The target is the peptidase A2 domain-containing protein from a Chloroflexota bacterium.

Target sequence: MRNPYSQDYAPPMPILKIRLSFPGQAPITDELTAIVDTGSDGTIAPPRFIAPFRSDETDRTWLVSPWGERRLEMVYVLDIHIGSLCLPSVRVVKDSRGKELILGRDVLNKLRVLLDGPAQTTEILEPKSKRK

Starting minibinder sequence: KKDRKVIKMEFEIENGSVSVYIIVDDGNVTVVIVIYGDDDPVVILEFKIRIEDGKVKIEGEVEEDDKDVEFDEETEEIIKEAVKIGFEILKQQ

Backbone model:
Amino acid sequence: MRNPYSQDYAPPMPILKIRLSFPGQAPITDELTAIVDTGSDGTIAPPRFIAPFRSDETDRTWLVSPWGERRLEMVYVLDIHIGSLCLPSVRVVKDSRGKELILGRDVLNKLRVLLDGPAQTTEILEPKSKRK
Amino acid sequence: KKDRKVIKMEFEIENGSVSVYIIVDDGNVTVVIVIYGDDDPVVILEFKIRIEDGKVKIEGEVEEDDKDVEFDEETEEIIKEAVKIGFEILKQQ
């Protein structure tokens, strides 16, 4: 799977196209643009991206800005679909004041991701063959 | 536990669009309405519809952006129809 960087940013931003579902179910959202952010510990979503899942709030956690400000926000456990790949039961933190859906290291560490700067593409690599 | 049934509807309006999600879960119905404007206000309406002590109870909530948002007639009709469909679905439970 390969996605061009978003040109809505300067410099352009690596992104992945994803869909969301209730745990164990088929995706119910349209394709969403998510920022690839290795600087974020966790995956966060503004309300519009997770609106259908409001009944599934399970917990609360602190969302900390880069400047150290904290807000208490709801946590949702959702499946994240990237192409044919499903990452089950990801803790997605609502970002009530943010504008962007962000994939953090909780997701990215489960993937082999190539950020190709010259090509301006994000690619999900297949697992290496067990044997040649 | 059974999978949730989700009914999704999408509408174009003069200055944006409306997405409606009706989620059916264990005798409860939640209607979520996401209203997108051309110039970026997103309004989320949520109506939780359930039966309590033999009576239908509807609880509404608005999330984002501007509490003083007024909807045009087209959008109001979509909201009313979505809630009505949710209520009809609950009655079949």

Nothing here is measured: all structures and all effects on binding are computed predictions.

## Mutant 1

Together, the binder replacements Tyr21Phe, Val32Leu, Tyr36Phe and Glu64Ser greatly weaken predicted binding relative to the starting design, the initial baseline. Phe21 still rests on target Pro52, Leu32 trades target Ala51 for Pro52 and Arg54, and Phe36 settles against target Arg48. Ser64 loses contact with target Pro47. The larger leucine may fit poorly, but its effect cannot be separated from the others.

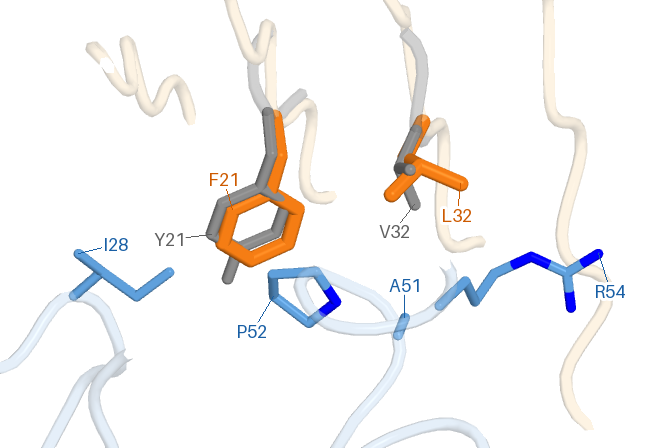
Val32Leu and Tyr21Phe near target Ile28, Ala51, Pro52 and Arg54, with old side chains gray, new ones orange and target residues blue. Each close-up shows one of several predicted models, with close polar atoms joined by dashes; the discussion ignores those that don't recur across predictions.

## Mutant 2

Introduced into the starting binder, Arg4His, Glu10Phe, Val32Ala and Glu46Lys are a predicted setback for binding. Position 4 loses its salt bridge to target Asp56, position 46 loses its bridge to target Arg54, and Ala32 only grazes target Ala51 and Pro52. The binder shifts, making new contacts elsewhere but also separating its Glu61 from target Arg54. Lost charge pairing plausibly contributes.

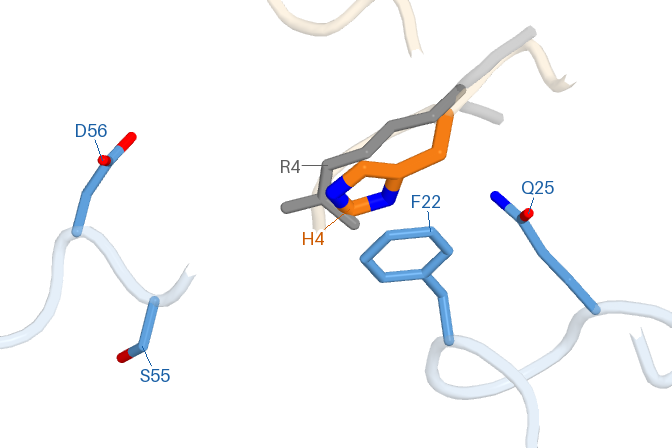
Arg4His beside target Phe22, Gln25, Ser55 and Asp56.

## Mutant 3

As a result of Tyr21Glu, Glu46Asp and Glu64Asp, much of the predicted affinity is lost. No reliable bound structure emerges, so only the old contacts offer clues. Binder Tyr21 lies against target Pro52, a nonpolar ring that probably makes a poor neighbor for a carboxylate. The aspartates keep their charges but have less reach toward target Arg54 and Pro47.

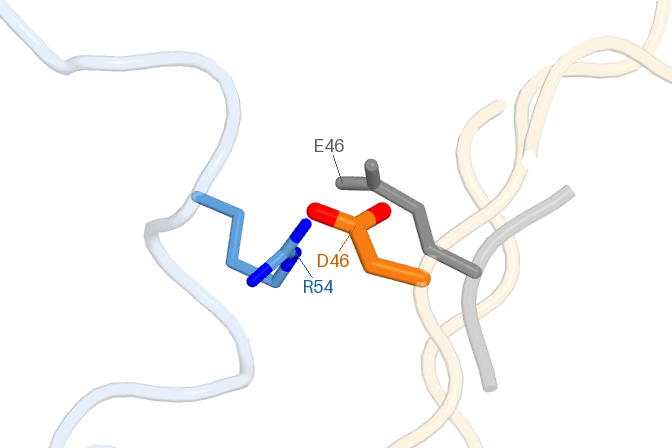
Glu46Asp near target Arg54, with the mutant laid onto the baseline pose.

## Mutant 4

The mutant carrying Glu10Ala, Ile44Val and Glu61Lys is expected to bind less readily than the baseline. Ala10 removes a negative charge near target Asp30, which should in principle help. However, Val44 keeps target Ala51 while losing Pro47, and Lys61 turns a salt bridge with target Arg54 into a meeting of positive charges. These costs seem to outweigh any relief.

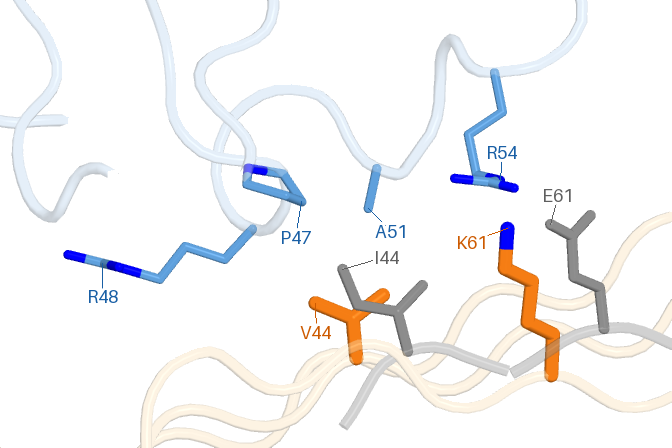
Ile44Val and Glu61Lys with target Pro47, Arg48, Ala51 and Arg54.

## Mutant 5

Arg4Lys, Tyr21Leu and Glu64Ala sharply weaken modelled binding. The binder's placement becomes uncertain. In the baseline, Arg4 engages target Phe22, Gln25 and Asp56, while Tyr21 and Glu64 meet target Pro52 and Pro47, respectively. Leucine is hydrophobic but lacks the flat aromatic face that often suits proline, which is one possible reason for the decline.

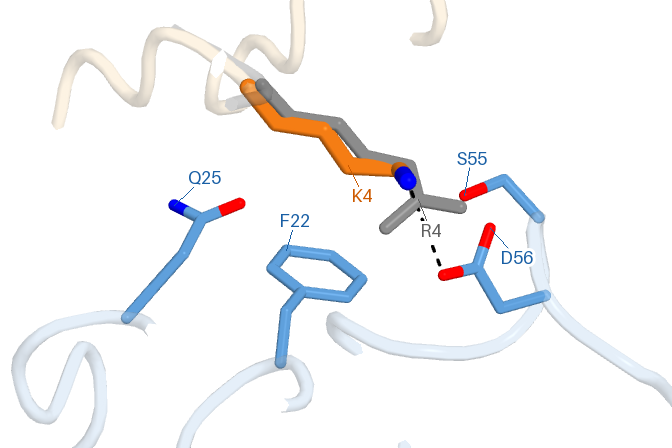
Arg4Lys with target Phe22, Gln25, Ser55 and Asp56.

## Mutant 6

Introduced together, Asp3Arg, Arg4His and Asp25His are an improvement for predicted binding, and all three enter the baseline. Arg3 keeps the contact with target Gln25. His4 gives up the salt bridge to target Asp56, but retains the contacts with Phe22 and Gln25, nestles against Asp56 and adds hydrogen bonds to Gln25 and Asp56. His25 brushes target Asp56, while binder Glu64 leaves target Pro47.

The loop's new hydrogen bonds may help, as may shedding two acids. Arg4His also appears in the unfavorable mutant 2, so it does not guarantee a gain.

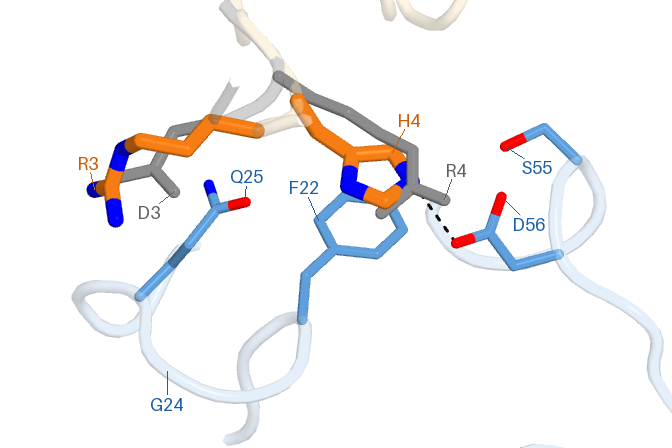
Arg4His and Asp3Arg beside target Phe22, Gly24, Gln25, Ser55 and Asp56.

## Mutant 7

With His4Asn, Tyr21Lys and Glu63Ala, computed affinity falls far below the new baseline. The complex is too uncertain to read contacts from. Alanine cannot reproduce the salt bridges from binder Glu63 to target Arg54 and Lys94, lysine puts a charge where a ring meets target Pro52, and asparagine offers target Phe22 less surface than histidine does. Any of these could matter.

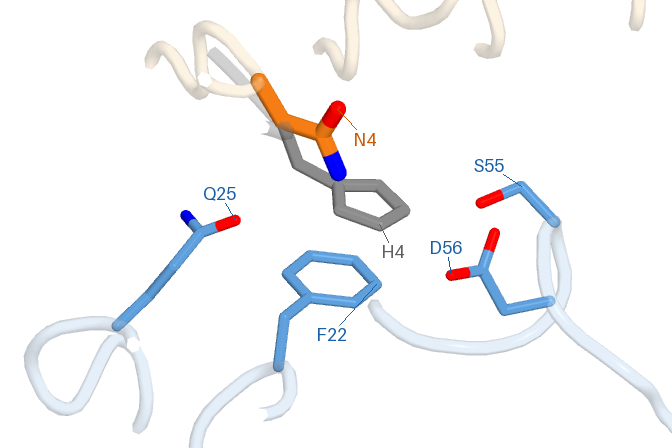
His4Asn overlaid on the baseline pose, near target Phe22, Gln25, Ser55 and Asp56.

## Mutant 8

A binder with Ile23Ala, Val32Lys and Val34Arg is predicted to associate far less readily than the baseline. It finds no dependable docking position. In the baseline, Ile23 meets target Phe22, and Val32 rests on target Ala51, which Val34 also grazes. Trimming one strand residue and making two others long and charged probably spoils this nonpolar match.

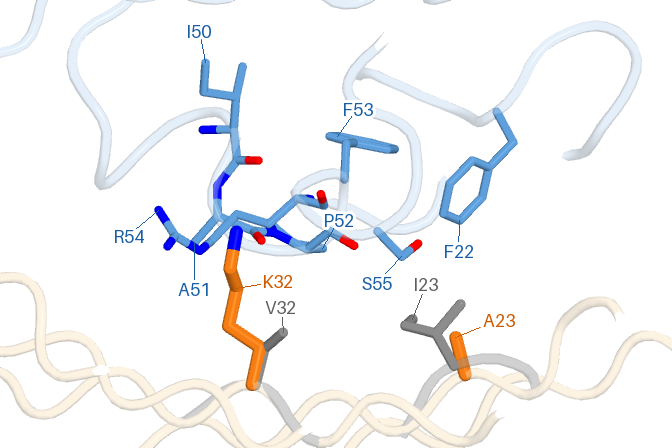
Ile23Ala and Val32Lys laid onto the baseline pose, with target Phe22 and Ile50 through Ser55.

## Mutant 9

Arg3Leu, Glu10Ile, Val32Ser and Val42Gln severely weaken predicted binding. Ser32 exchanges nonpolar packing for hydrogen bonds to the target's Ala51 backbone and Arg54. Leu3 and Gln42 only skim target Gln25 and Arg48, respectively. Binder Pro41 picks up target Arg48, but binder Glu46 stops packing against target Arg54. The new hydrogen bonds may not repay the lost packing and the cost of taking polar groups out of water.

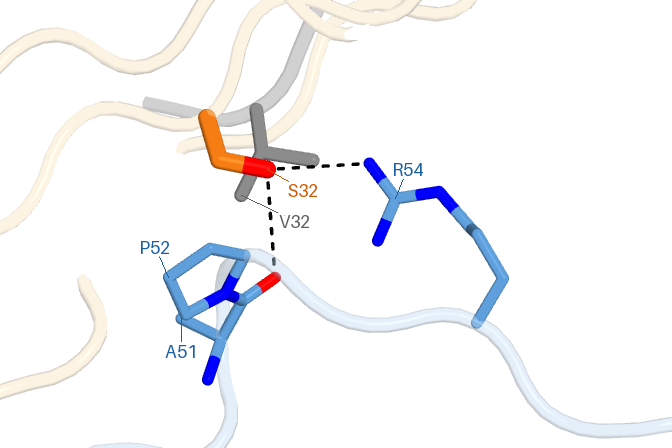
Val32Ser next to target Ala51, Pro52 and Arg54.

## Mutant 10

Placed in the baseline, Arg3Lys, Val32Lys, Ile44His and Glu61Lys are a major setback for modelled binding. No trustworthy arrangement of the two chains results. Binder Val32 and Ile44 ordinarily offer nonpolar surface to the target's helical stretch around Ala51. Making both polar, while adding positive charge near target Arg54, is a likely mismatch.

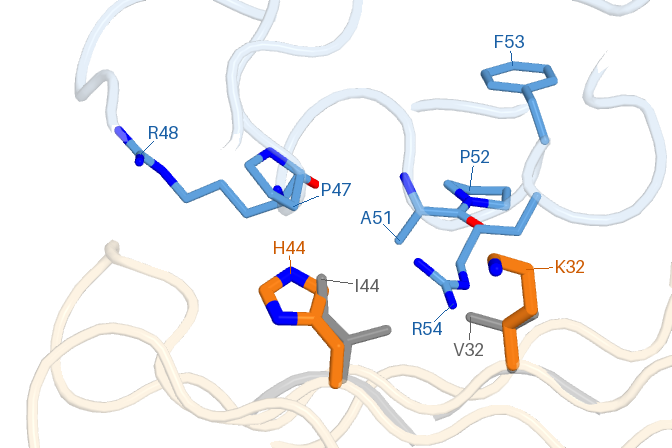
Ile44His and Val32Lys superposed on the baseline pose, with target Pro47, Arg48 and Ala51 through Arg54.

## Mutant 11

As a result of Lys8Gln, Val34Lys and Val42Leu, expected affinity drops steeply. The bound geometry is unresolved. Baseline Lys8 forms a salt bridge with target Asp30 and a hydrogen bond to the backbone of target Ile28; neutral glutamine could preserve only the latter. Lys34 also places a charge near target Ala51, echoing mutant 8, and may share responsibility.

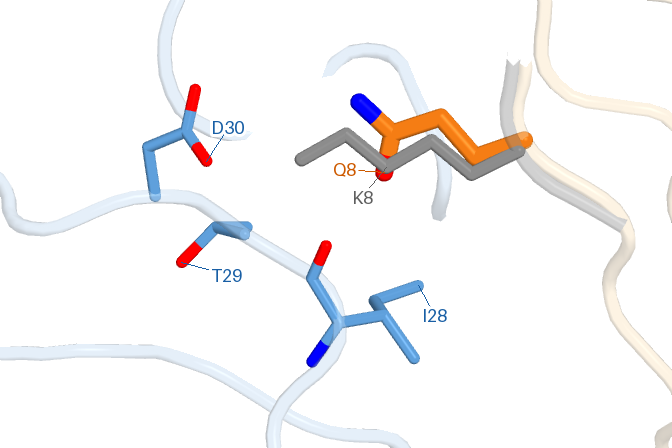
Lys8Gln laid onto the baseline pose beside target Ile28, Thr29 and Asp30.

## Mutant 12

The mutant with Val18Ala, Tyr21Trp, Glu61Ser and Leu90Val is predicted to bind more readily and becomes the baseline. Trp21 spans target Ile28 and Pro52, where tyrosine covers only Pro52. Ser61 surrenders its salt bridge to target Arg54, and positions 18 and 90 have no lasting target contact before or after.

Elsewhere, binder Ile23 gains target Ser55, binder Val32 gains target Arg54, and binder Lys48 hydrogen-bonds to that arginine's backbone, although binder Ile44 leaves target Ala51. The broader indole ring is an attractive explanation, but it is not tested alone.

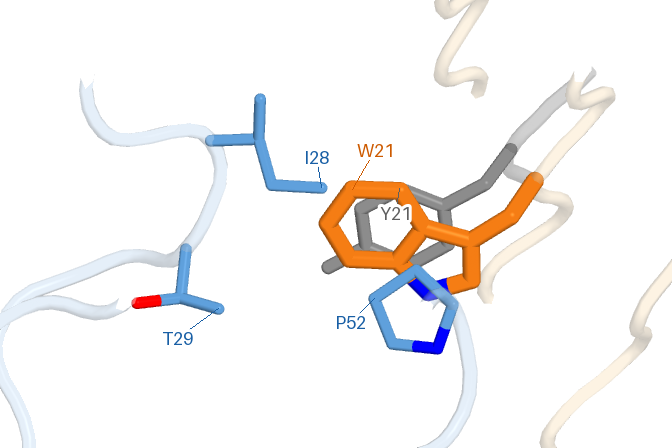
Tyr21Trp with target Ile28, Thr29 and Pro52.

## Mutant 13

Val6Trp, Ile23Thr and His25Gln greatly weaken computed binding. Despite its bulk, Trp6 keeps only target Ile28 and loses Phe22. Thr23 retains just faint contact with target Phe22, Pro52 and Ser55, all of which isoleucine covers. Gln25, like histidine, merely brushes target Asp56. Poorer packing around target Phe22 and Pro52 is the likeliest reading.

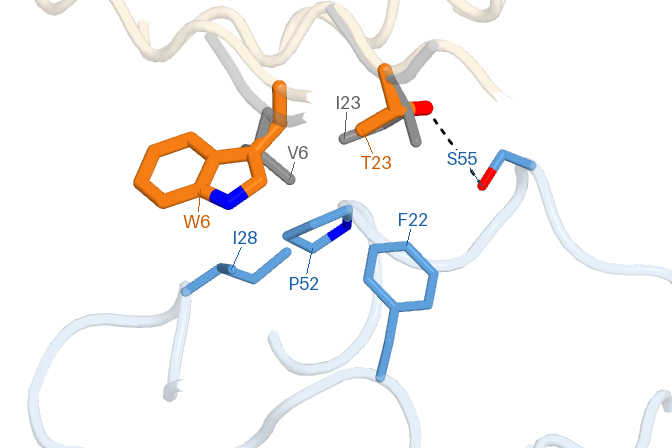
Ile23Thr and Val6Trp among target Phe22, Ile28, Pro52 and Ser55.

## Mutant 14

Introduced into this binder, His25Val, Ile44Met and Glu46Asp are roughly neutral for predicted binding and are not kept. Met44 extends from target Pro47 to Ala51 and Arg54. Asp46 keeps the salt bridge to target Arg54 but no longer packs against it or sits near target Glu57. Val25 stays marginal. Binder Arg3, Val6 and Lys48 lose contacts with target Gln25, Phe22 and the Arg54 backbone, respectively, so gains and losses may cancel.

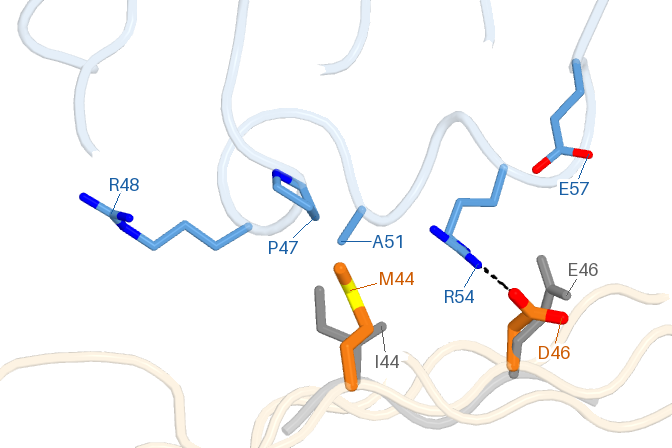
Ile44Met and Glu46Asp with target Pro47, Arg48, Ala51, Arg54 and Glu57.

## Mutant 15

Following Arg3Glu, Glu46Arg and Glu63Arg, a great deal of predicted affinity is lost. Glu3 still meets target Gln25, but Arg46 now faces target Arg54 with a like charge, and Arg63 abandons target Pro47, Arg54 and Lys94. Binder Lys48 also loses its links to target Arg54 and Glu57. Reversing two acids opposite this basic patch probably drives the decline.

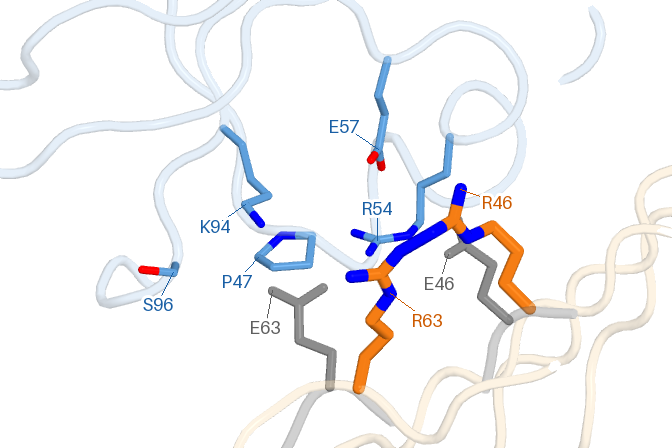
Glu46Arg and Glu63Arg near target Pro47, Arg54, Glu57, Lys94 and Ser96.

## Mutant 16

The binder bearing Arg3Tyr, Trp21Phe and Val42Ile is expected to associate less readily than the baseline. Tyr3 preserves contact with target Gln25, and Ile42 loses an already faint touch on target Arg48. Phe21 holds target Pro52 but no longer reaches Ile28. Binder Ile23 and Val32 each lose some packing, although Ile44 regains target Ala51. This is consistent with a preference for the larger ring at position 21.

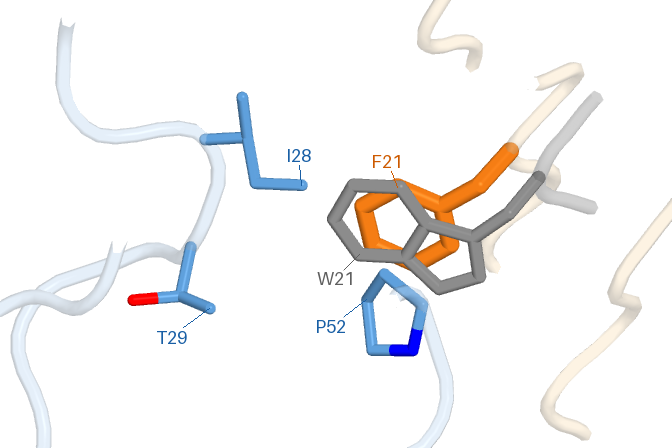
Trp21Phe beside target Ile28, Thr29 and Pro52.

## Mutant 17

Arg3Lys, Glu10Ser, His25Gln and Asp65Gly leave modelled binding about unchanged, and the baseline stands. Lys3 and Gln25 in the binder behave much like their predecessors. Ser10 removes a like charge near target Asp30, while Gly65 forfeits a salt bridge to target Arg97. These effects, along with contacts gained and lost across the binder's strands, may offset one another.

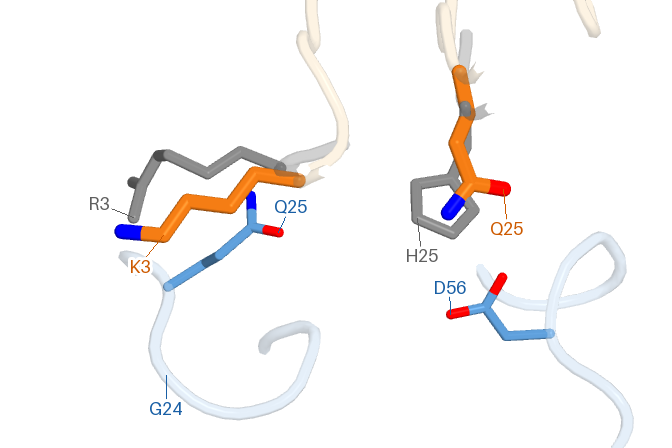
Arg3Lys and His25Gln with target Gly24, Gln25 and Asp56.

## Mutant 18

As a result of Gly37Lys, Gly60Ala and Asp65Ile, predicted affinity is gained, and all three are kept. The contacts do not explain this: none of the new residues consistently touches the target, position 65 loses its salt bridge to target Arg97, and binder Val6 leaves target Phe22. Replacing two flexible glycines in strands might steady the binder's sheet, but that is conjecture.

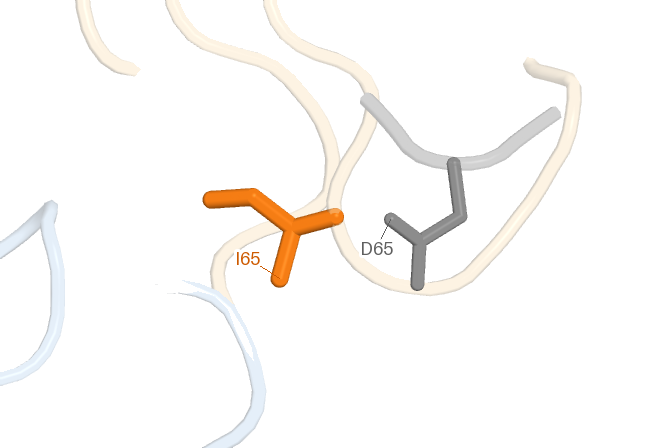
Asp65Ile with the old binder laid onto the new pose and no target residue near enough to draw.

## Final design

Mutant 18 is the best design overall, with predicted binding far better than at the start. It carries Asp3Arg, Arg4His and Asp25His from mutant 6; Val18Ala, Tyr21Trp, Glu61Ser and Leu90Val from mutant 12; and its own Gly37Lys, Gly60Ala and Asp65Ile.

Final sequence: KKRHKVIKMEFEIENGSASVWIIVHDGNVTVVIVIYKDDDPVVILEFKIRIEDGKVKIEASVEEIDKDVEFDEETEEIIKEAVKIGFEIVKQQ

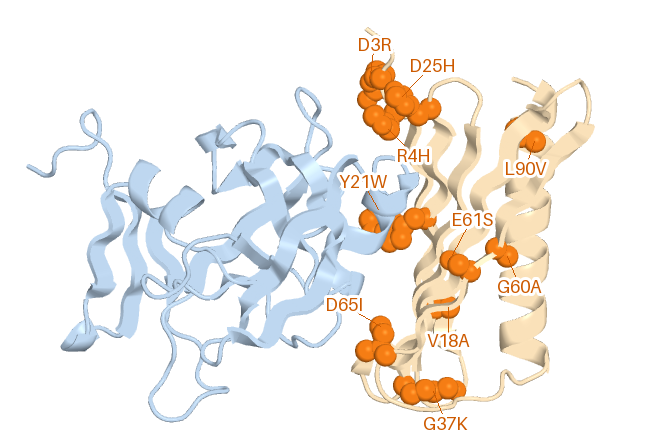
The whole final complex, with the target pale blue, the binder pale orange and side chains that differ from the start as orange spheres.

## What this target wants

The final interface is modelled with confidence, but replacements always come in groups, so preferences at single positions are inferences.

The predictions favor a nonpolar sheet face against target Phe22, Ile28, Pro47, Ala51 and Pro52. On the binder, that means a broad aromatic at position 21, preferably tryptophan, with isoleucine at 23, valine at 6 and 32, and isoleucine or methionine at 44.

Around this face, they favor complementary polar groups. Binder positions 46 and 63 suit acids, both pairing with target Arg54 and the latter also with Lys94. Binder Lys8 and Lys48 pair with target Asp30 and Glu57, respectively, and binder His4 combines packing on target Phe22 with hydrogen bonds to Gln25 and Asp56. The salt bridges from binder positions 61 and 65 appear dispensable, and no mutant that removes binder Glu10 improves, despite its closeness to target Asp30.

The predictions disfavor binders with charges at 21, 32 or 34, positive side chains at 46, 61 or 63, or a smaller residue at 23. Position 32 deserves particular caution, since every mutant that replaces its valine, whether with something larger, smaller, polar or charged, is predicted to bind less well.